Substitutions in a minibinder against a HIT domain-containing protein

A loop proline stands out in the binding site of the target, a HIT domain-containing protein from Chloroflexota. The starting design, an 82-residue minibinder, surrounds it with tyrosine, phenylalanine, histidine and glutamine. All structures and binding effects described here are computed, and none is measured.

Target sequence: MRWMASYFFRFARSWLGSVLVGWLFSRFSFAIPVKRILETDTLMAFYHPQPSYPLHVLLVPKRKYKTVTDIANEDTELMKDIFGAVKKLVEMYELEKSSYRLITNGGNAQDVPQLHFHLIGEEYE

Starting design: MEIPKKKSKEELKELQEEYRKQFPVSEELVEALKEFFKEEGIPVTPENVIDFLIEAAGGDVPEAVFIYHQMFRDLMKEEQAQ

Predicted complex (target, then binder):
């Protein structure tokens, strides 16, 4: 939404918003970088902040997509980067020796409305 | 720069504890954002919240998704269930 930047500015000027924006801005301006495992021109992979599995990695496109079917046929670099990152992570964590799943949620299963993939390892020795 | 290093189970647990210290779930923050949306006539929806976070992150989509998972996802589920 192009108007969201306008709402953010108004939120920042309210007394309640100034406290919350100060906290968020401190986070973004001084934030310890999200521990990046892998980054490409189109994609970033990082550990899930509240993991449900022994290995739980999020792969997140740098551009906005709502869901996986919003990836256009012309987005060839993103598509290559998704599966290239999966291959590298599977090798890095030796997941062929145990198990892994690659999941992206859509429809009613999607509770975070910005496209991302979960790479999940169930066992960790 | 990428650092492809396998972490032990203990190292992953320590990382999650570090995330909680630096990005605590703040119910007050989430409620203040919801109140602001209501005052401005913006529906309190996951779509509007993630779009707000992307703007707050200066367009950094991966960062916004991280914050949404850390601080907003569970509380937004409770809101949608009501």
């Amino acid at each position: 939404m192009r108007w969201m930047a306008s709402y953010f500015f108004r939120f920042a000027r309210s007394w309640l918003g100034s406290v919350l924006v100060g906290w968020l801005f401190s986070r973004f301006s001084f934030a310890i970088p999200v521990k990046r495992i892998l980054e490409t021109d189109t994609l970033m992979a990082f550990y899930h902040p509240q993991p449900s599995y022994p290995l739980h990695v999020l792969l997140v496109p740098k551009r906005k997509y709502k869901t996986v079917t919003d990836i256009a046929n012309e987005d060839t670099e993103l598509m290559k980067d998704i599966f290239g990152a999966v291959k590298k992570l599977v090798e890095m964590y030796e997941l062929e020796k145990s198990s892994y799943r690659l999941i992206t949620n859509g429809g009613n299963a999607q509770d975070v409305p910005q496209l991302h993939f979960h790479l999940i390892g169930e066992e960790y020795e | 720069m990428e650092i492809p290093k396998k972490k032990s189970k203990e190292e992953l647990k320590e990382l999650q504890e570090e995330y909680r210290k630096q990005f605590p779930v703040s119910e007050e923050l989430v409620e203040a954002l919801k109140e602001f949306f209501k005052e401005e006539g913006i529906p309190v929806t996951p779509e509007n919240v993630i779009d707000f976070l992307i703007e707050a992150a200066g367009g950094d989509v991966p960062e916004a998704v991280f914050i949404y998972h850390q601080m907003f996802r569970d509380l937004m589920k409770e809101e949608q269930a009501q």

Each round applies its substitutions together to the parent sequence, meaning the best design so far. Target residues are labeled as such, and all others belong to the binder.

Round 1. When Glu18Lys, Gln22Glu and Leu29Ala are modeled, the complex is essentially unaffected, and the parent sequence stands. In helix 2, Leu29 rests against target Leu20 and Trp23, whereas alanine only grazes target Leu24. In helix 1, positions 18 and 22 have marginal contact at most, before or after. The hydrophobic contact at position 29 therefore appears dispensable.

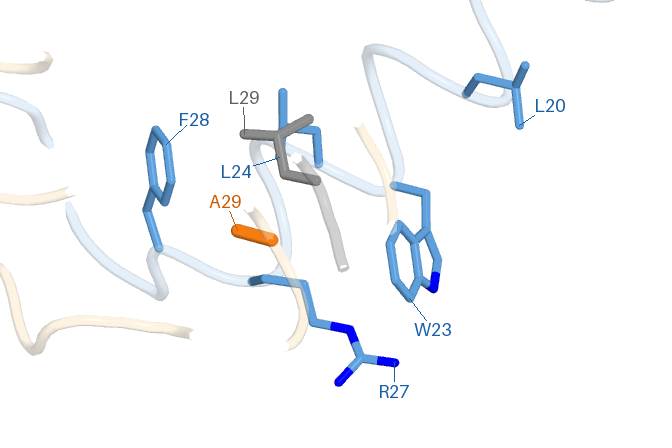
Leu29Ala is shown near target Leu20, Trp23 and Leu24, with the old side chain gray, the new one orange and target residues blue. Dashes in these pictures mark polar contacts in a single prediction; the text goes by what most predictions agree on, which may be fewer bonds.

Round 2. If the binder takes on Phe36Met, Phe52Ala and Glu63Met, its engagement will likely be preserved but not improved, so none is kept. The pose shifts. Position 36 trades target Tyr7, Arg10 and Phe11 for target Leu16, position 52 leaves target Phe8 and Phe11, and position 63 moves from target Phe28 to Val34. Aromatic packing near the target's N terminus seems to add little, although the new methionine contacts may compensate.

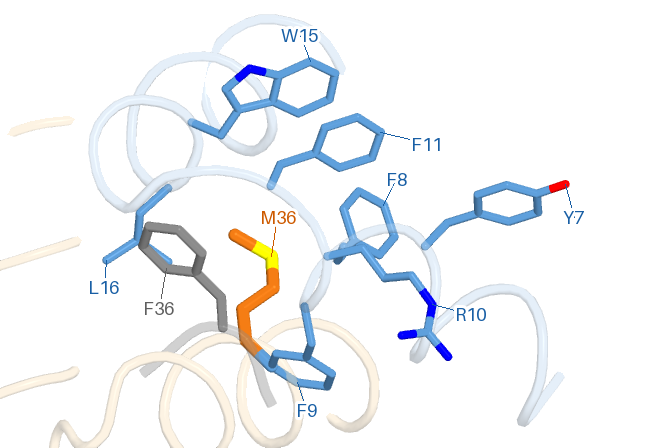
Phe36Met is shown with target Tyr7, Arg10, Phe11 and Leu16.

Round 3. Relative to the parent sequence, Val61Ile and His69Glu in helix 4 leave the predicted association about the same and are set aside. Isoleucine retains target Lys62, Lys64 and Gln114 and adds target Arg63. Glu69 keeps the hydrogen bond to target His48, loses the one to target His116 and gains a backbone hydrogen bond with target Gln50. It also approaches the like charge of target Asp111, so gains and losses may cancel.

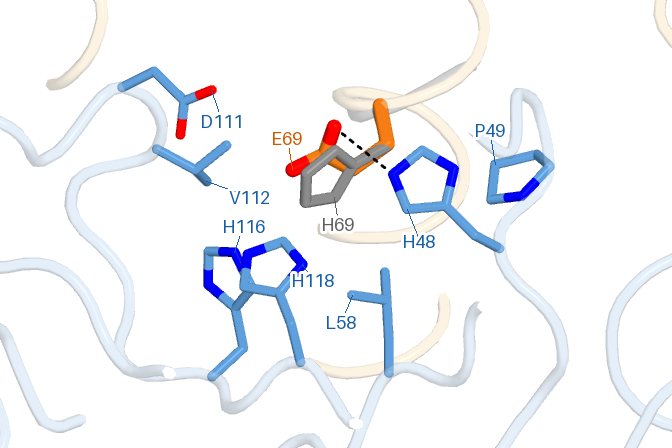
His69Glu is shown among target His48, Asp111 and His116.

Round 4. For predicted binding, Glu2Pro, Leu29Pro and Phe66Ile are inconsequential, and the parent sequence is retained. Neither proline makes lasting contact. In helix 4, Ile66 covers target Phe46 and Pro49 as phenylalanine does, and also reaches target Ile32, suggesting that this hydrophobic patch does not require an aromatic partner.

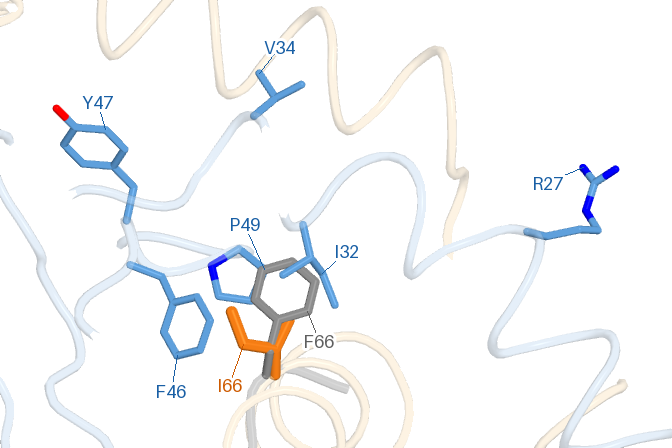
Phe66Ile is shown beside target Ile32, Phe46 and Pro49.

Round 5. When Lys6Ser, Val61Asp and Arg73Thr are modeled, the complex is strongly destabilized, and the set is discarded. The variant cannot be placed reliably, so only the old contacts are informative. Lys6 lies against target Tyr93 and Tyr124, Val61 against target Lys62, Lys64 and Gln114, and Arg73 against target Asp111 and Val112. Shorter side chains may forfeit packing, and burying a carboxylate at position 61 could be costly despite the nearby lysines.

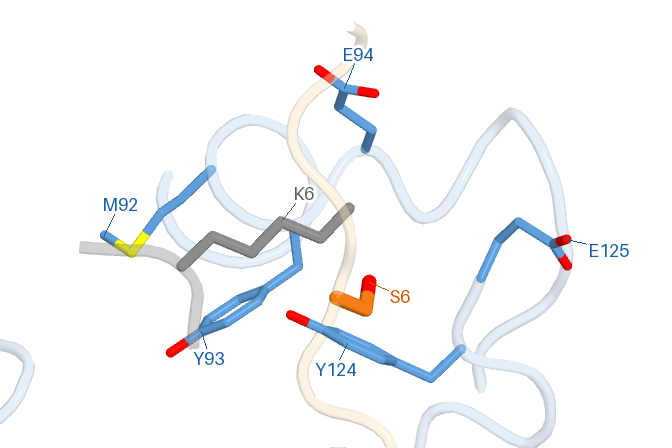
Lys6Ser is shown near target Tyr93 and Tyr124, with the variant laid onto the earlier pose.

Round 6. If the binder takes on Ser8Trp, Pro46Trp and Tyr68Val, its engagement will likely be severely impaired. In the parent sequence, which is kept, Ser8 brushes target Tyr124, while Pro46 and Tyr68 meet the target loop at Pro113 and Val112, respectively. No dependable pose emerges for the variant. Crowding by either tryptophan and lost packing at position 68 are both plausible causes.

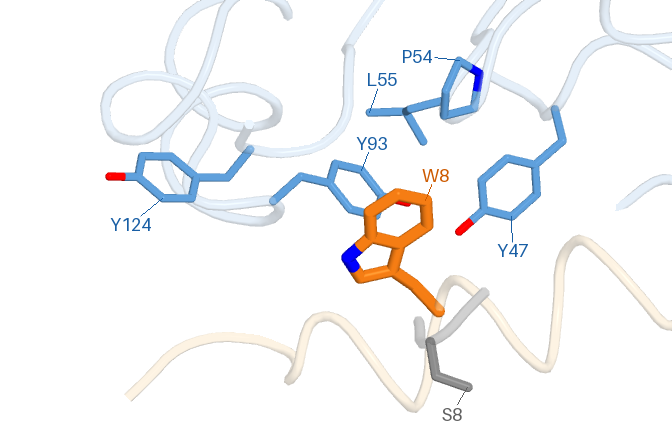
Ser8Trp is shown with target Tyr47, Tyr93 and Tyr124.

Round 7. Relative to the parent sequence, Glu40Val and Phe52His greatly weaken the predicted association and are rejected. Glu40 originally forms a salt bridge with target Arg10, and Phe52 sits against target Phe8 and Phe11; the new arrangement is uncertain. Because alanine is tolerated at position 52 in round 2, losing the phenyl ring is an insufficient explanation. The polar histidine, the missing salt bridge or an effect on the binder's fold could contribute.

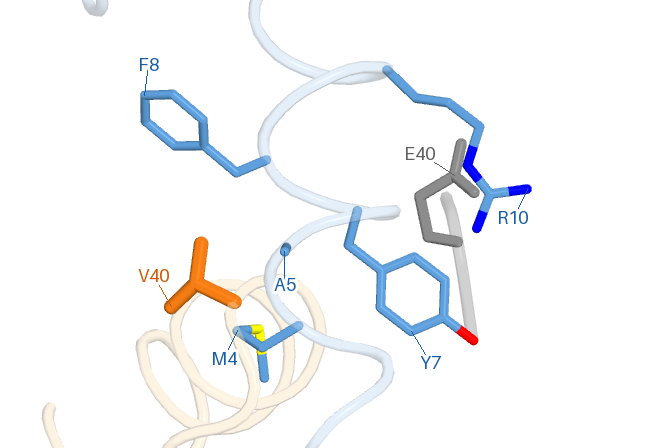
Glu40Val is shown near target Tyr7 and Arg10, with the variant laid onto the earlier pose.

Round 8. For predicted binding, Lys7Leu and Ile50Phe are beneficial, and both enter the parent sequence. In the N-terminal loop, Leu7 stays against target Tyr47, although the backbone hydrogen bond to target Tyr124 is absent in this model. In helix 3, Phe50 extends the contact from target Pro113 to include target Gln114. Nearby, Val65 gains target His116 and Tyr68 gains target Pro113. Fuller packing in this region may explain the gain, but neither substitution is tested alone.

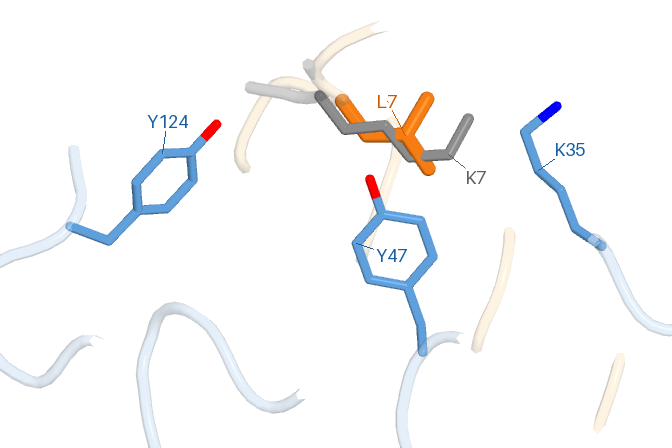
Lys7Leu is shown beside target Lys35, Tyr47 and Tyr124.

Round 9. When Val61His and Ile67Arg are modeled in helix 4, the complex is markedly destabilized, and neither is kept. His61 loses the valine's contacts with target Lys62 and Gln114, and Arg67 only skims target Phe28, where isoleucine packs. The binder shifts, and Gln70 loses its hydrogen bond to target Gln50. Together with rounds 3 and 5, this suggests a preference for branched aliphatic residues at position 61.

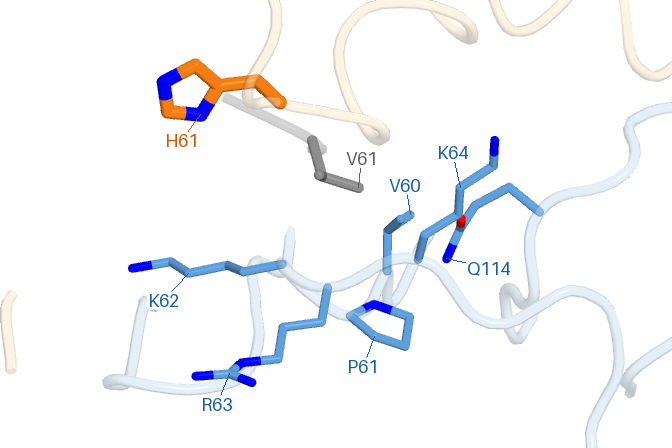
Val61His is shown with target Lys62, Lys64 and Gln114.

Round 10. If the binder takes on Pro4Asp, Gln16Arg and Val25Glu, its engagement will likely be enhanced, and all three are carried forward. Asp4 gives up the proline's contact with target Met92 but forms a salt bridge with target Lys35 and a main-chain hydrogen bond with target Ile37. Unlike proline, aspartate has an amide hydrogen, which may help the loop pair with this strand. Met1 also settles onto target Leu38, Thr40 and Asp81, while Arg73 and Lys77 leave target Asp111. Position 16 stays on target Pro51 and Glu25 has no stable partner, making position 4 the likeliest contributor, though it is not isolated.

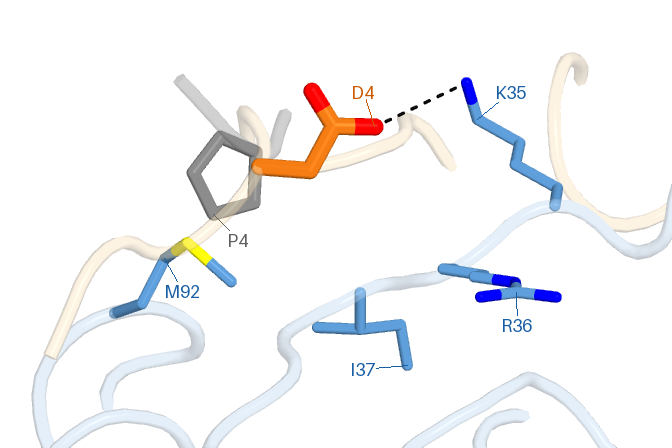
Pro4Asp is shown near target Lys35, Ile37 and Met92.

Round 11. Relative to the parent sequence, Met1Ser and Phe23Tyr do not appreciably alter the predicted association and are not adopted. Met1 spans target Leu38, Thr40 and the target helix from Asp81 to Lys88, whereas serine retains only target Thr40. Tyr23 lightly touches target Trp23 and Arg27. The broad methionine contact may be worth little, or the return of Arg73 and Lys77 to target Asp111 may offset its loss.

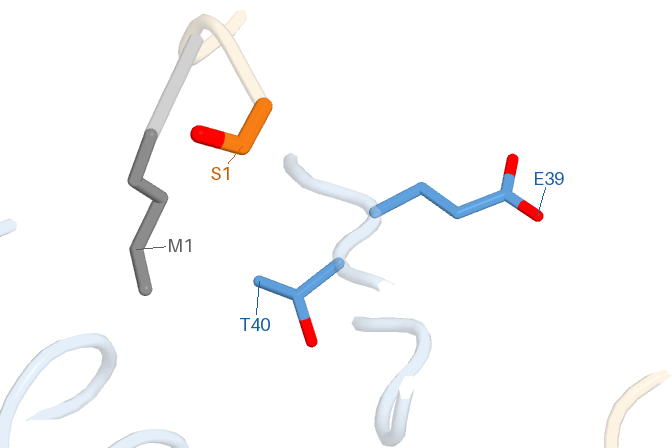
Met1Ser is shown near target Glu39 and Thr40, with the old binder laid onto the new pose.

Round 12. For predicted binding, Leu7Asn and Phe23Ile are harmful, and both are dropped. In the current parent sequence, Leu7 lies against target Lys35 and Tyr47 and makes backbone hydrogen bonds to target Tyr93 and Tyr124. Asn7 holds none of these, and Met1 loses part of its footprint, although Ile23 gains target Gln50. A short polar amide is probably a poor match for the tyrosine ring and the aliphatic stem of the lysine.

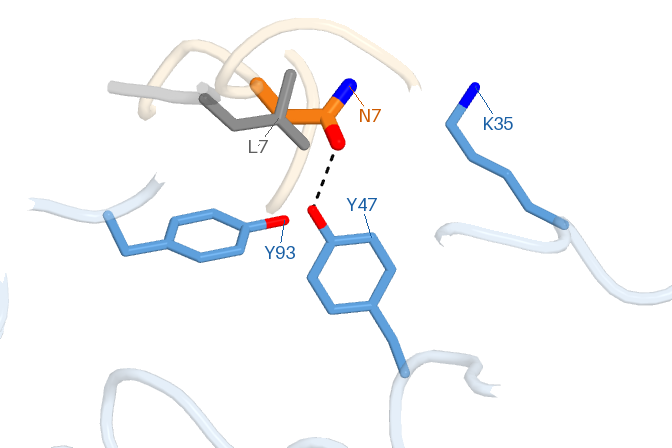
Leu7Asn is shown with target Lys35, Tyr47 and Tyr93.

Round 13. When Phe23Arg and Phe36Tyr are modeled, the stability of the complex is little changed, and the parent sequence stands. Neither phenylalanine has a persistent contact at this stage. In a shifted pose, Arg23 hydrogen-bonds to target Gln50 and Tyr36 meets target Leu20, while Met1 withdraws from target Asp81, Gly84 and Ala85. New contacts thus need not bring a net gain.

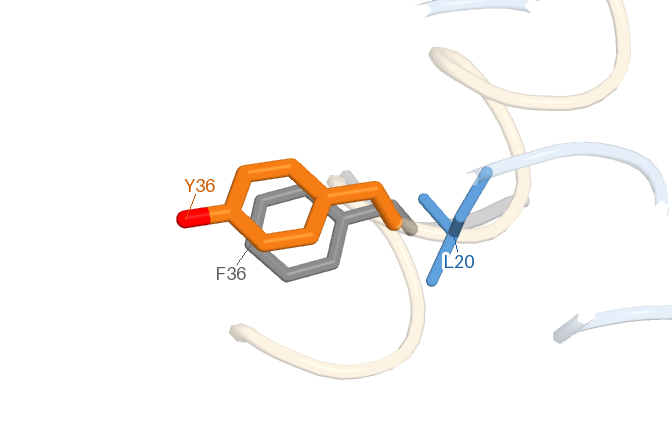
Phe36Tyr is shown near target Leu20, with the old binder laid onto the new pose.

Round 14. If the binder takes on Asp4Pro and Phe66Leu, its engagement will likely be impaired, so neither is retained. Restoring proline removes the salt bridge to target Lys35 and the main-chain bond to target Ile37. The pose changes, with Pro4 moving to target Tyr93. Leu66 keeps the phenylalanine's partners, target Val34, Phe46 and Pro49, so the contacts point toward position 4 without excluding a cost at position 66.

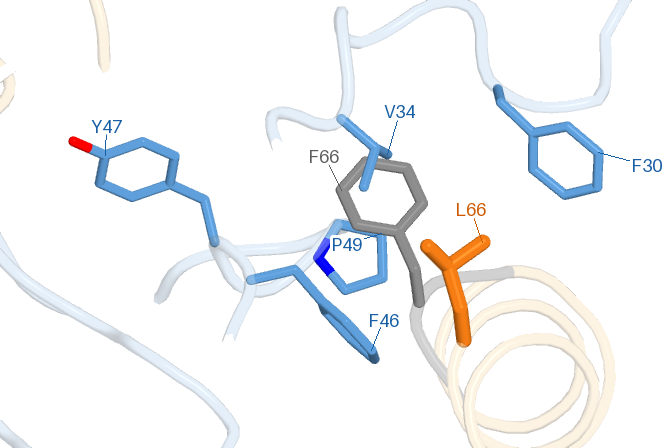
Phe66Leu is shown beside target Val34, Phe46 and Pro49.

Round 15. Relative to the parent sequence, Met1Leu and Gln70Met make little difference to the predicted association and are set aside. Leu1 keeps only target Thr40 and Lys88, and Arg73 and Lys77 again return to target Asp111. In helix 4, Met70 preserves the packing against target Pro49 and the backbone hydrogen bond with target Gln50, which apparently does not need the glutamine side chain at position 70.

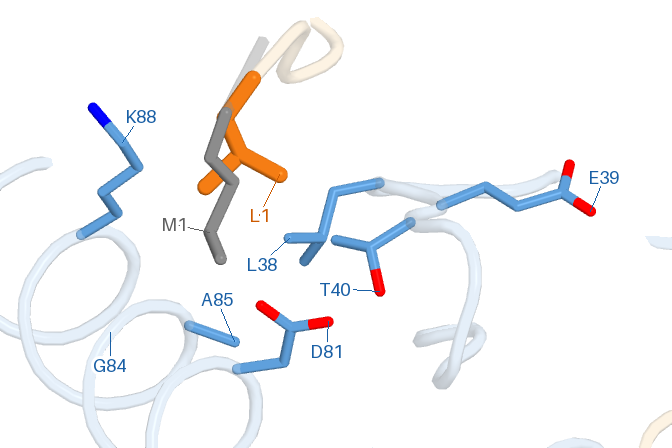
Met1Leu is shown with target Leu38, Thr40, Asp81 and Lys88.

Round 16. For predicted binding, Leu7Trp, Leu15Asp and Phe23Leu are very harmful, and the set is rejected. Trp7 still touches target Lys35 and Tyr47 but lacks the backbone hydrogen bonds of Leu7. In helix 1, Asp15 exchanges packing on those same residues for a salt bridge with target Lys35, while Asp4 loses its own bridge to that lysine. Position 23 remains out of contact. Excess bulk and a competing charge may together unseat the N-terminal loop.

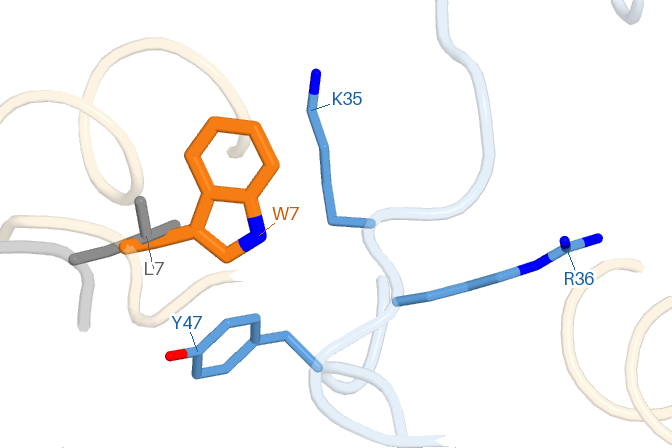
Leu7Trp is shown near target Lys35 and Tyr47, with the old binder laid onto the new pose.

Round 17. When Ile54Tyr and Pro62Leu are modeled, the complex is greatly destabilized, and the parent sequence is kept. Position 54 in helix 3 stays against target Lys64. Leu62 retains target Met44 and Val60 but loses target Lys62, and Val65 parts from target His116. These modest changes do not account for so large an effect. Proline may help shape the start of helix 4, or either larger side chain may fit poorly.

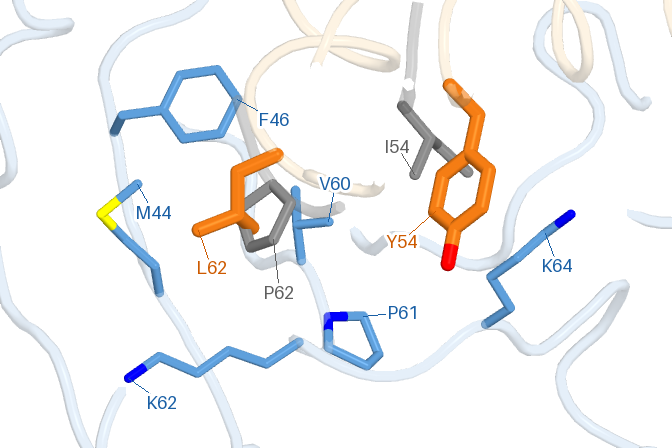
Pro62Leu and Ile54Tyr are shown with target Met44, Val60, Lys62 and Lys64.

Round 18. If the binder takes on Leu7Val and Arg16Thr, its engagement will likely be preserved; without a gain, neither is adopted. Val7 no longer reaches target Lys35 but maintains packing against target Tyr47 and the backbone hydrogen bonds to target Tyr93 and Tyr124. Thr16, like arginine, rests on target Pro51. A smaller aliphatic residue seems adequate at position 7, and a positive charge seems unnecessary at position 16.

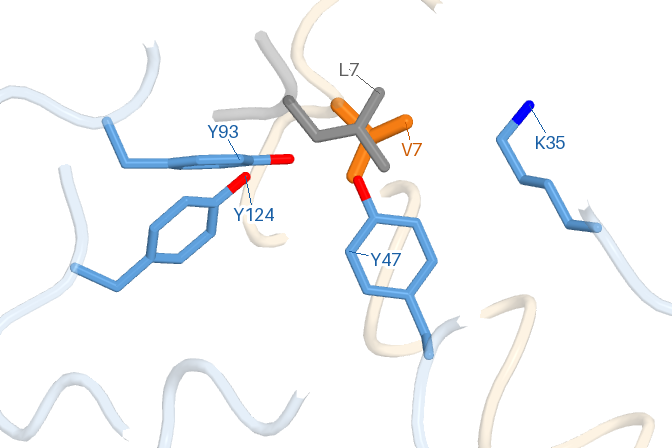
Leu7Val is shown among target Lys35, Tyr47, Tyr93 and Tyr124.

Round 19. Relative to the parent sequence, Leu7Phe, Glu40Gln and Phe66Leu weaken the predicted association and are discarded. Like tryptophan, Phe7 contacts target Lys35 and Tyr47 without the backbone hydrogen bonds, and Ile3, Asp4 and Lys6 each lose some packing. Position 40 has no lasting contact in either form, and position 66 keeps its partners. An aromatic ring at position 7 may displace the loop, although Phe66Leu, also present in round 14, could share responsibility.

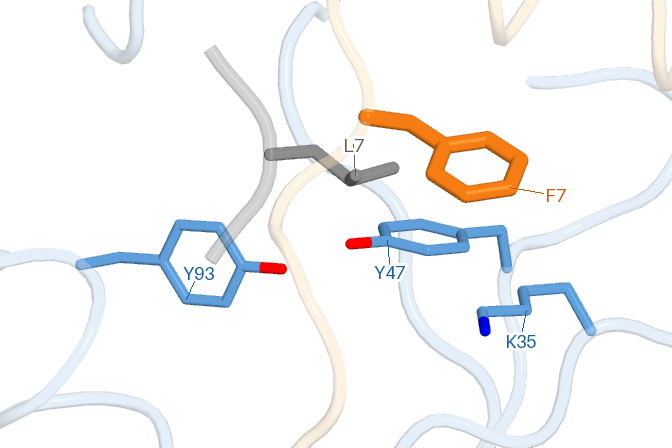
Leu7Phe is shown beside target Lys35, Tyr47 and Tyr93.

The best design overall is the one from round 10, which carries Pro4Asp, Lys7Leu, Gln16Arg, Val25Glu and Ile50Phe. Its predicted binding is far better than that of the starting design, and its interface is modeled with confidence.

Final design: MEIDKKLSKEELKELREEYRKQFPESEELVEALKEFFKEEGIPVTPENVFDFLIEAAGGDVPEAVFIYHQMFRDLMKEEQAQ

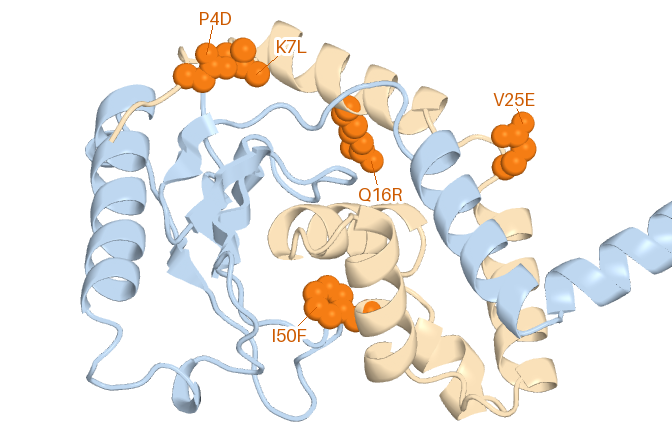
The whole final complex is shown with the target pale blue, the binder pale orange and the side chains that differ from the start as orange spheres.

The predictions favor a binder that holds two regions of this target, although preferences at individual positions are inferred from combined substitutions. In the first, the N-terminal loop and helix 1 cover target Lys35, Ile37 and Tyr47. The favored residues are aspartate at position 4, for its salt bridge and main-chain pairing, leucine or valine at position 7, with its backbone bonded to target Tyr93 and Tyr124, and a hydrophobic leucine at position 15.

In the second, helices 3 and 4 cover target Phe46 to Gln50, target Val60 to Lys66 and target Val112 to His116. Here the models favor phenylalanine at position 50, valine or isoleucine at 61, proline at 62 and phenylalanine or isoleucine at 66, with Pro46, Ile54, Val65 and Tyr68 left in place. His69 supplies hydrogen bonds to target His48 and His116, and Glu47, Asp51 and Asp60 pair with target Lys66, Lys64 and Arg36, respectively.

Positions 1, 16, 29 and 36 appear permissive. The predictions disfavor designs with proline at position 4, asparagine or an aromatic residue at 7, aspartate at 15, aspartate or histidine at 61, or added bulk at 46, 54 and 62. In particular, a nearby target lysine does not appear to justify replacing a well-packed hydrophobic side chain with an acidic one.